# Side chains at the interface of a minibinder and a WG repeat protein

The target is a WG containing repeat-containing protein from Clostridia.

Target sequence, possibly a single domain: MITYTISDDTVLMVNNKQNDFRHNINRVVEIEGLLIVHTFDSIEKKGNIKMFEQPVNGVYAINASGVIEWNIKDIIHNEDMYTGILTDEKGNLVVNTFSGIAKIIDVKTKRIIGKLVTK

Starting minibinder: LNLLAGFDFVSEVVFTAEVGGYSVEIDAEVYRNDDGLVAIVVTLILRDLRSPNPPEEEEVTFHLFSEGGVPEDDGVRDFALDYAERIVAQLQ

Here is the predicted structure of the unmutated complex.
Amino acid sequence: MITYTISDDTVLMVNNKQNDFRHNINRVVEIEGLLIVHTFDSIEKKGNIKMFEQPVNGVYAINASGVIEWNIKDIIHNEDMYTGILTDEKGNLVVNTFSGIAKIIDVKTKRIIGKLVTK
Amino acid sequence: LNLLAGFDFVSEVVFTAEVGGYSVEIDAEVYRNDDGLVAIVVTLILRDLRSPNPPEEEEVTFHLFSEGGVPEDDGVRDFALDYAERIVAQLQ
């Protein structure tokens, strides 16, 4: 279990190391010893921020030392705006995308193991 | 796999708008689960106002999972309209 804190809505603090994502940290889940961080500037945190101003590839994996292990672009090579993260019942990462196709990721192997059409 | 499994309906905002030469029917549904996650599901029906042919109606669903609480209806409306503007921009 990795202990973290969030400062100024955009900075993740892990083991005295900080990562400023420059966008709101929308959700953090722990999977396979990594913190999976989704950045997205929500209505409630930033007011009326336009969809065109949301981060591209705003999903990161942070290890227990506070180091970024990967960004979602290392797994899914297309640029996309990510609109949510979930953990499925098997412990896999589910990333929801603007395009309406969610992807299921095995975090341990860094492989896409499934897709869901959400439209 | 149902992304909304365990979510309960909270509210709905339904309206129409003209966006970039399209008439857009917008249905924004808000859901919440027992863990406090919020999902906003936006469905759009787009009609190209410049086309003499019957419109190709398109449903586009958008899911947003946030722990930031349930937005007020005006916030949901603004969010859904901004989403529609982005979708229409991709159609040019």

All structures and binding outcomes here are computational predictions, not experimental measurements.

## Strand 4 and the N-terminal loop

What does L64T do to a binder strand 4 position whose leucine rests against target F40 and T83? The variant scores below the starting design and is set aside. It has no reliable modelled placement, so its contacts are unknown, but threonine is probably too polar for this spot beside an aromatic ring.

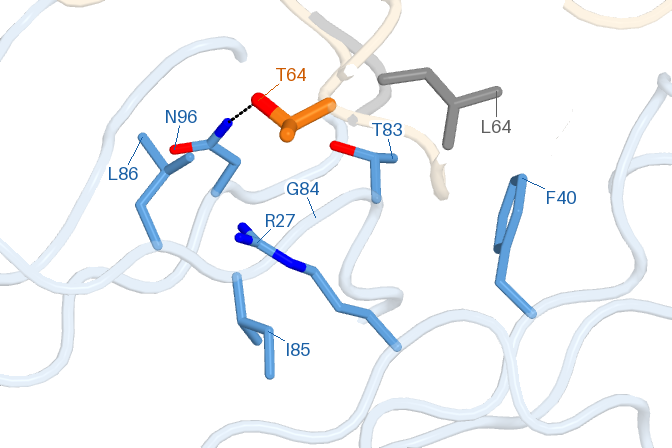
Binder L64T, with the old side chain gray, the new one orange and target residues, including F40 and T83, blue. Dashes in these pictures mark polar contacts in a single prediction; some don't hold up in repeat predictions, and the text doesn't count them.

How do L1E and S66E fare together, when binder L1 touches target I104 and L116 and binder S66 hydrogen bonds to target N26? The calculation strongly disfavors the pair, and the starting design stays. No dependable bound arrangement emerges. A charge beside nonpolar residues could be costly, as could a lost hydrogen bond, and this step cannot separate the two.

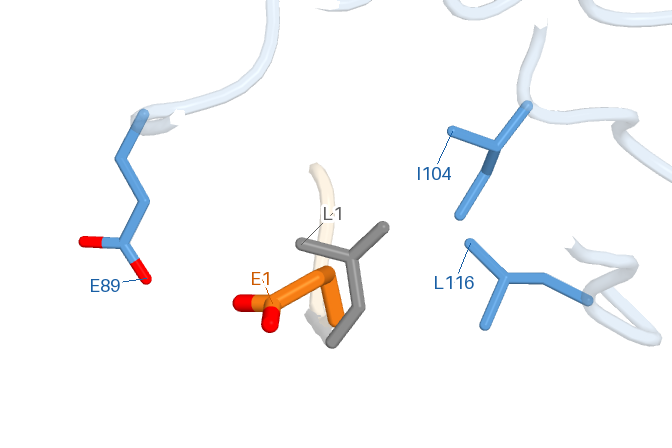
Binder L1E, laid onto the earlier design's pose, near target E89, I104 and L116.

What if L64P puts proline where the binder's leucine meets target F40 and T83? It scores far below the starting design and is dropped. The complex cannot be modelled with confidence. Proline lacks an amide hydrogen and restricts the backbone, so it may distort a strand whose neighboring residues hydrogen bond to the target.

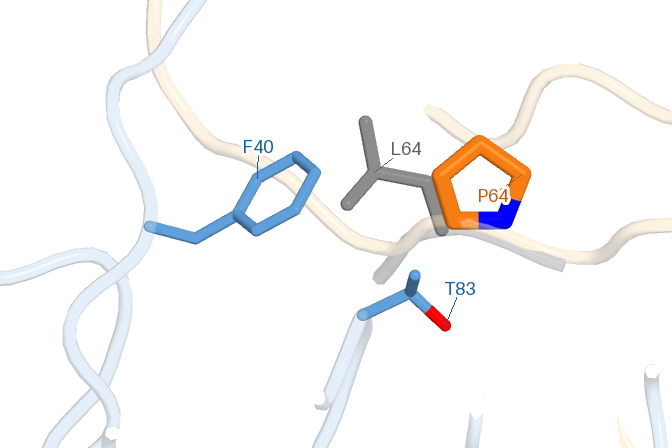
Binder L64P beside target F40 and T83.

## Helix 1 and the middle of strand 4

What follows from Y83V, which replaces a binder helix 1 tyrosine lying against target M51 and F98? The calculation favors it, and it becomes the best design so far. Binder V83 keeps only the contact with M51, while binder L3 gains one with target L86. A smaller side chain may let the binder settle more comfortably, though the contacts alone do not explain the gain.

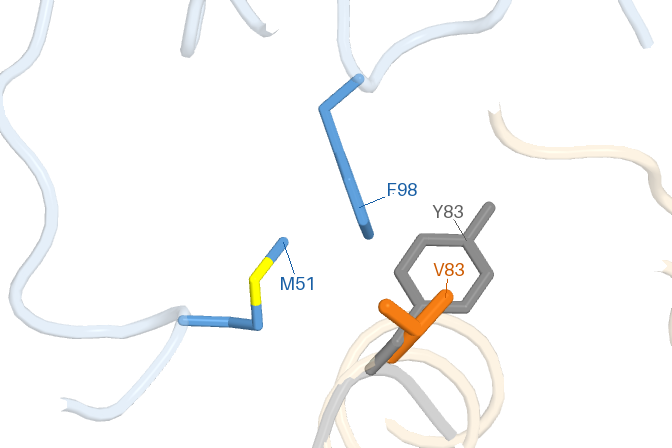
Binder Y83V with target M51 and F98.

How does the complex respond to F62L with F65V? Binder F62 touches target M51, T83 and F98, while binder F65 covers target G84, L86 and N96 and bonds through its backbone to target N26 and T83. The pair underperforms the Y83V design in silico and is not kept. Of those partners, L62 retains only T83 and V65 only N26, and binder L1, T61 and D82 also lose interactions. The smaller side chains probably fill the surface less well, though neither can be blamed alone.

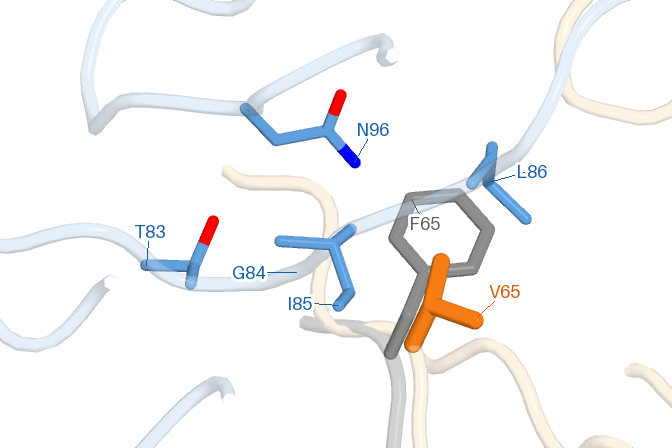
Binder F65V near target T83, G84, L86 and N96.

What about L64V with R86M? Binder L64 meets target F40 and T83, and binder R86 lies along target M51, F52, M81 and F98, hydrogen bonding to the M51 backbone. The combination is predicted to be neutral, so the Y83V design stands. Both new side chains keep the same packing partners, although the hydrogen bond disappears. This suggests that nonpolar contact matters most at both positions, especially as valine resembles the disfavored threonine in shape but has no hydroxyl.

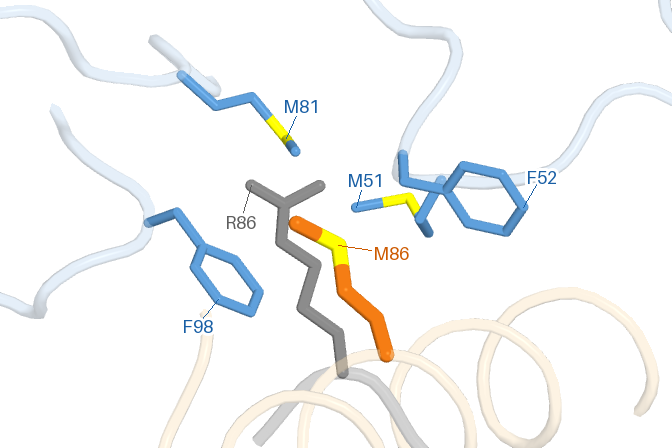
Binder R86M among target M51, F52, M81 and F98.

## The interface rim and helix 1

What happens with E59Y, where the binder's strand 4 glutamate only grazes target K119? The replacement is predicted to be strongly deleterious and is discarded. The variant has no trustworthy bound model, and so faint an original contact does not explain so large a drop.

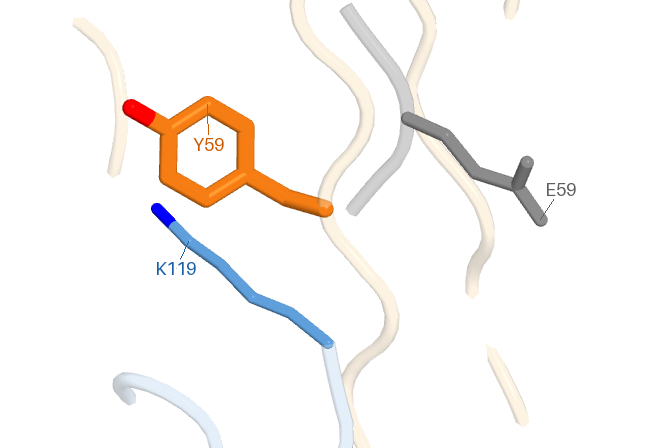
Binder E59Y next to target K119.

Where does G69Q with R86D lead, given that binder loop residue G69 brushes target E44 and binder R86 spans target M51, F52, M81 and F98? It scores below the best design so far and goes no further. Q69 finds no lasting partner and D86 reaches only M51. Binder S66 and D82 lose hydrogen bonds, and binder L3 leaves target L86. A short, charged aspartate seems poorly suited to this nonpolar patch, but losing glycine's flexibility could also contribute.

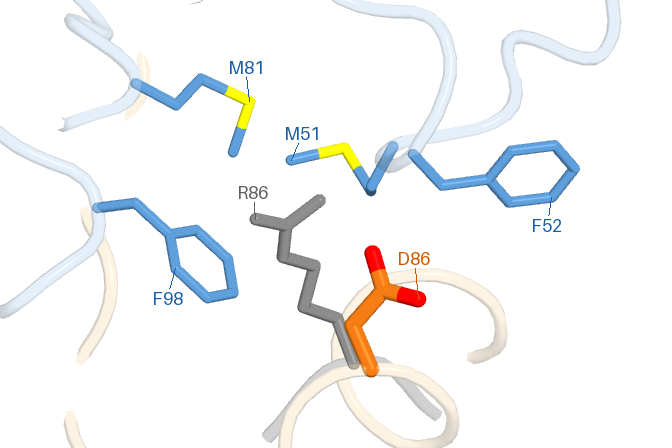
Binder R86D with target M51, F52, M81 and F98.

Does A89K matter, at a binder helix alanine that touches target F52? It scores about level with the best design so far, and alanine stays. The lysine makes no consistent contact with the target, which suggests that the alanine's contact contributes little.

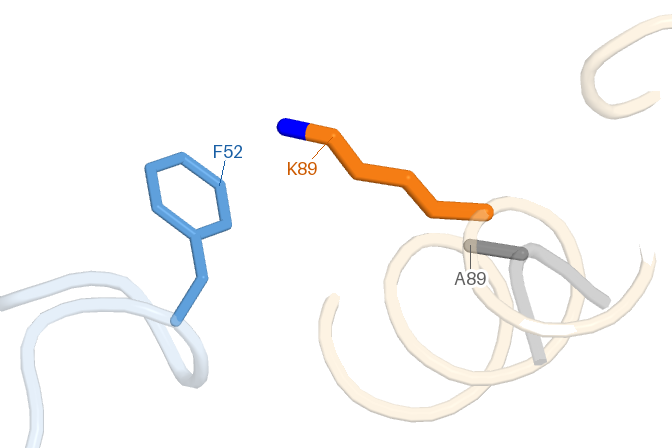
Binder A89K beside target F52.

What does V60E bring to a binder position where valine leans on target K119? The calculation shows no real preference, and the replacement is not carried forward. E60 forms a salt bridge with K119, but binder L3 loses target L86 and binder D82 loses its bond to the target M51 backbone. These losses, or the cost of taking water away from the charges, may offset the new pairing.

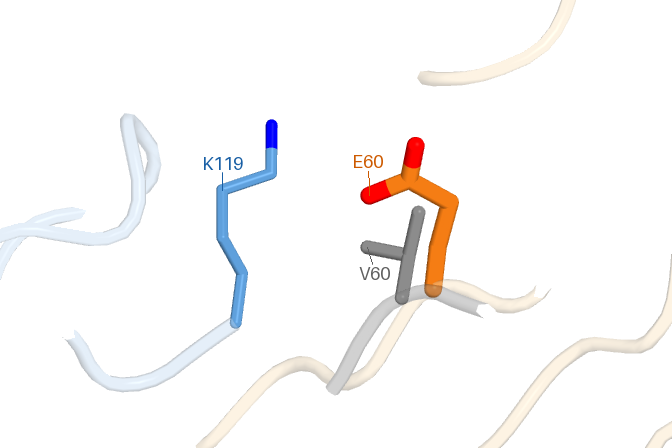
Binder V60E with target K119.

## Around target F40, M51 and F98

How do L64E and D82I fare, when binder L64 contacts target F40 and T83, and binder D82 touches target K50 and M51 and bonds to the latter's backbone? Together they are predicted to destabilize the complex severely, and neither is kept. The binder's placement becomes uncertain. Burying a charge at position 64 is a plausible cause, in line with the threonine result, but isoleucine also cannot make the aspartate's side-chain hydrogen bond.

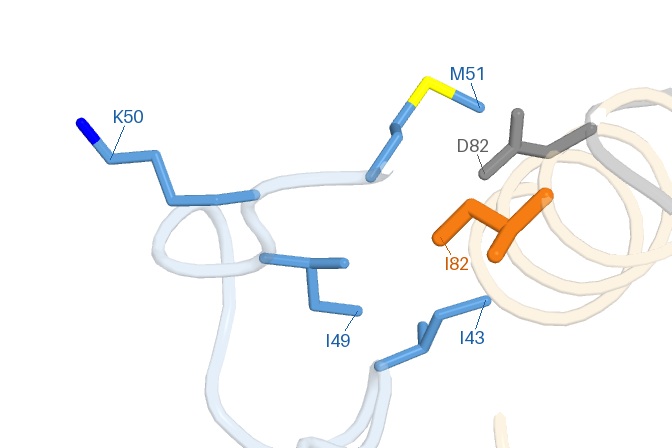
Binder D82I near target I43, I49, K50 and M51.

And what of L64F, which exchanges that same leucine beside target F40 and T83 for an aromatic residue? It far outperforms the Y83V design in silico and joins Y83V in the best design so far. F64 keeps both partners and also reaches target M51 and F98. Binder F79 gains target F40 and binder V83 gains target F98, while binder F62 gives up target M51 and T83 and binder L3 leaves target L86. The ring appears to fill a nonpolar hollow that leucine and valine only partly occupy.

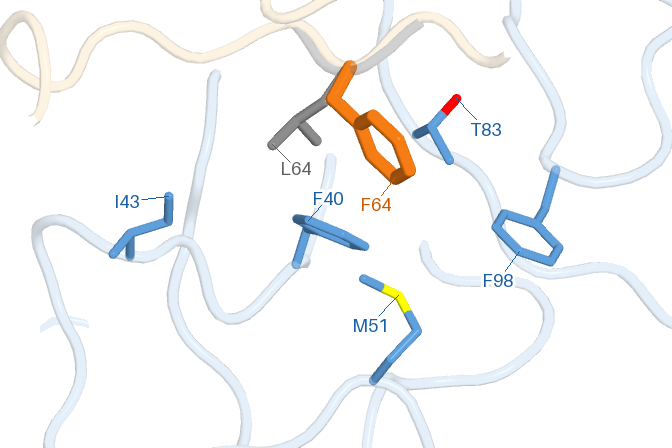
Binder L64F among target F40, I43, M51, T83 and F98.

What does F62H change, now that binder F62 touches only target F98? It is predicted to be neutral and is not adopted at this step. Histidine stays against F98 and adds a hydrogen bond to its backbone. That bond may just repay the cost of placing a more polar ring in the interface.

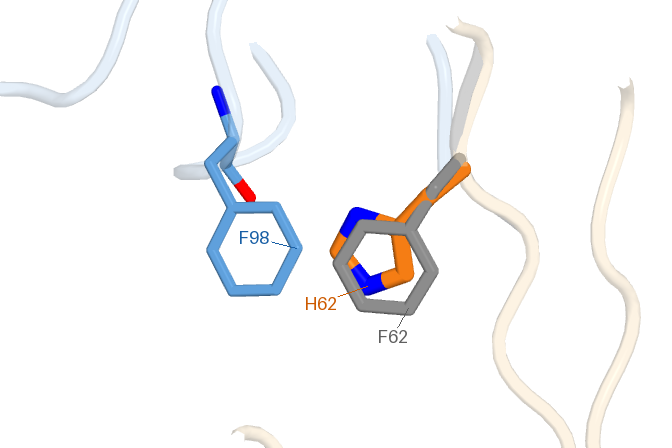
Binder F62H beside target F98.

What if F62H comes with R86Y? Binder F62 rests on target F98, while binder R86 now touches target M51, F52 and F98 and bonds to the M51 backbone. The pair is predicted to be beneficial, and both replacements enter the best design so far. H62 again bonds to the F98 backbone. Y86 loses the arginine's hydrogen bond but keeps its packing partners and adds target M81, and binder F79 trades target F40 for I49. Since F62H alone is neutral, the gain probably comes from the tyrosine ring covering the nonpolar patch, perhaps with help from the histidine.

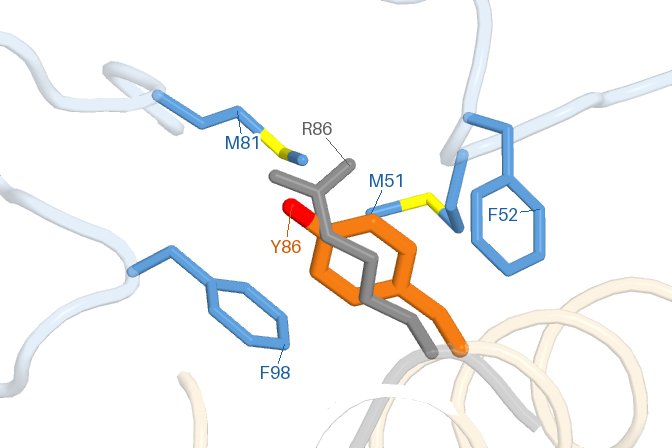
Binder R86Y with target M51, F52, M81 and F98.

## The backbone pairing along strand 4

What is the effect of F65Q, where the binder's ring lies over target G84, L86 and N96 and its backbone bonds to target N26 and T83? The variant scores far below the best design so far, so phenylalanine stays. Q65 keeps those bonds and the G84 contact, and even adds a hydrogen bond to the backbone of target I85, but it loses L86 and N96. The extra bond apparently cannot make up for the ring's broad packing.

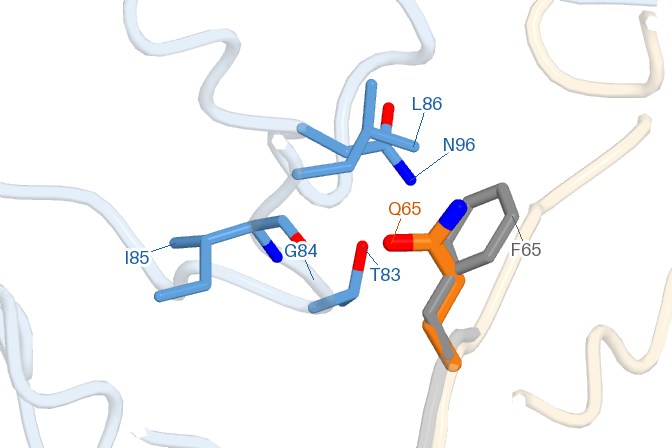
Binder F65Q near target G84, I85, L86 and N96.

How does H63I compare, given that binder H63 touches target T118 and bonds through its backbone to target T83 and N96? It performs about the same in silico, and histidine is retained. I63 loses the T118 contact but preserves the hydrogen bonds, suggesting that this position works mainly through its backbone.

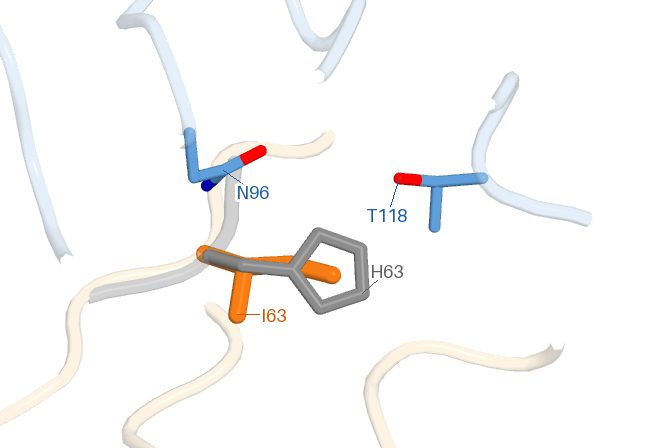
Binder H63I with target N96 and T118.

## The whole interface

The best design overall carries F62H, L64F, Y83V and R86Y. It scores far above the start, and its interface is predicted with confidence.

Its sequence: LNLLAGFDFVSEVVFTAEVGGYSVEIDAEVYRNDDGLVAIVVTLILRDLRSPNPPEEEEVTHHFFSEGGVPEDDGVRDFALDVAEYIVAQLQ

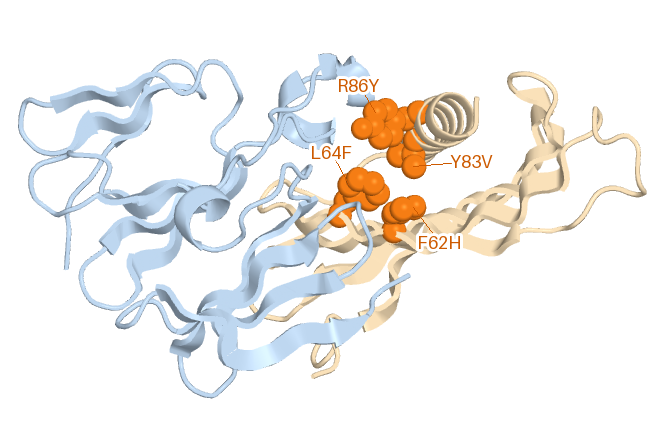
The final complex, with the target pale blue, the binder pale orange and side chains that differ from the start as orange spheres.

What does this target want from a binder? The predictions favor a strand held by backbone hydrogen bonds at binder positions 63 and 65, with large nonpolar rings at 64 and 65. Binder F64 sits among target F40, M51, T83 and F98, and binder F65 covers target G84, L86 and N96. On the binder helix, they favor compact valine over tyrosine at 83 and, alongside H62, tyrosine at 86 against target M51, F52, M81 and F98. Binder positions 60, 63 and 89 each tolerate the one replacement tried.

The predictions argue against polar residues or proline at binder position 64, giving up the ring at 65, and tyrosine at 59. Acidic residues at 1, 66 and 86, leucine at 62, glutamine at 69 and isoleucine at 82 are also suspect, though each appears only in a disfavored pair. Across these variants, well-fitted nonpolar packing is predicted to do more for binding than an added hydrogen bond or salt bridge.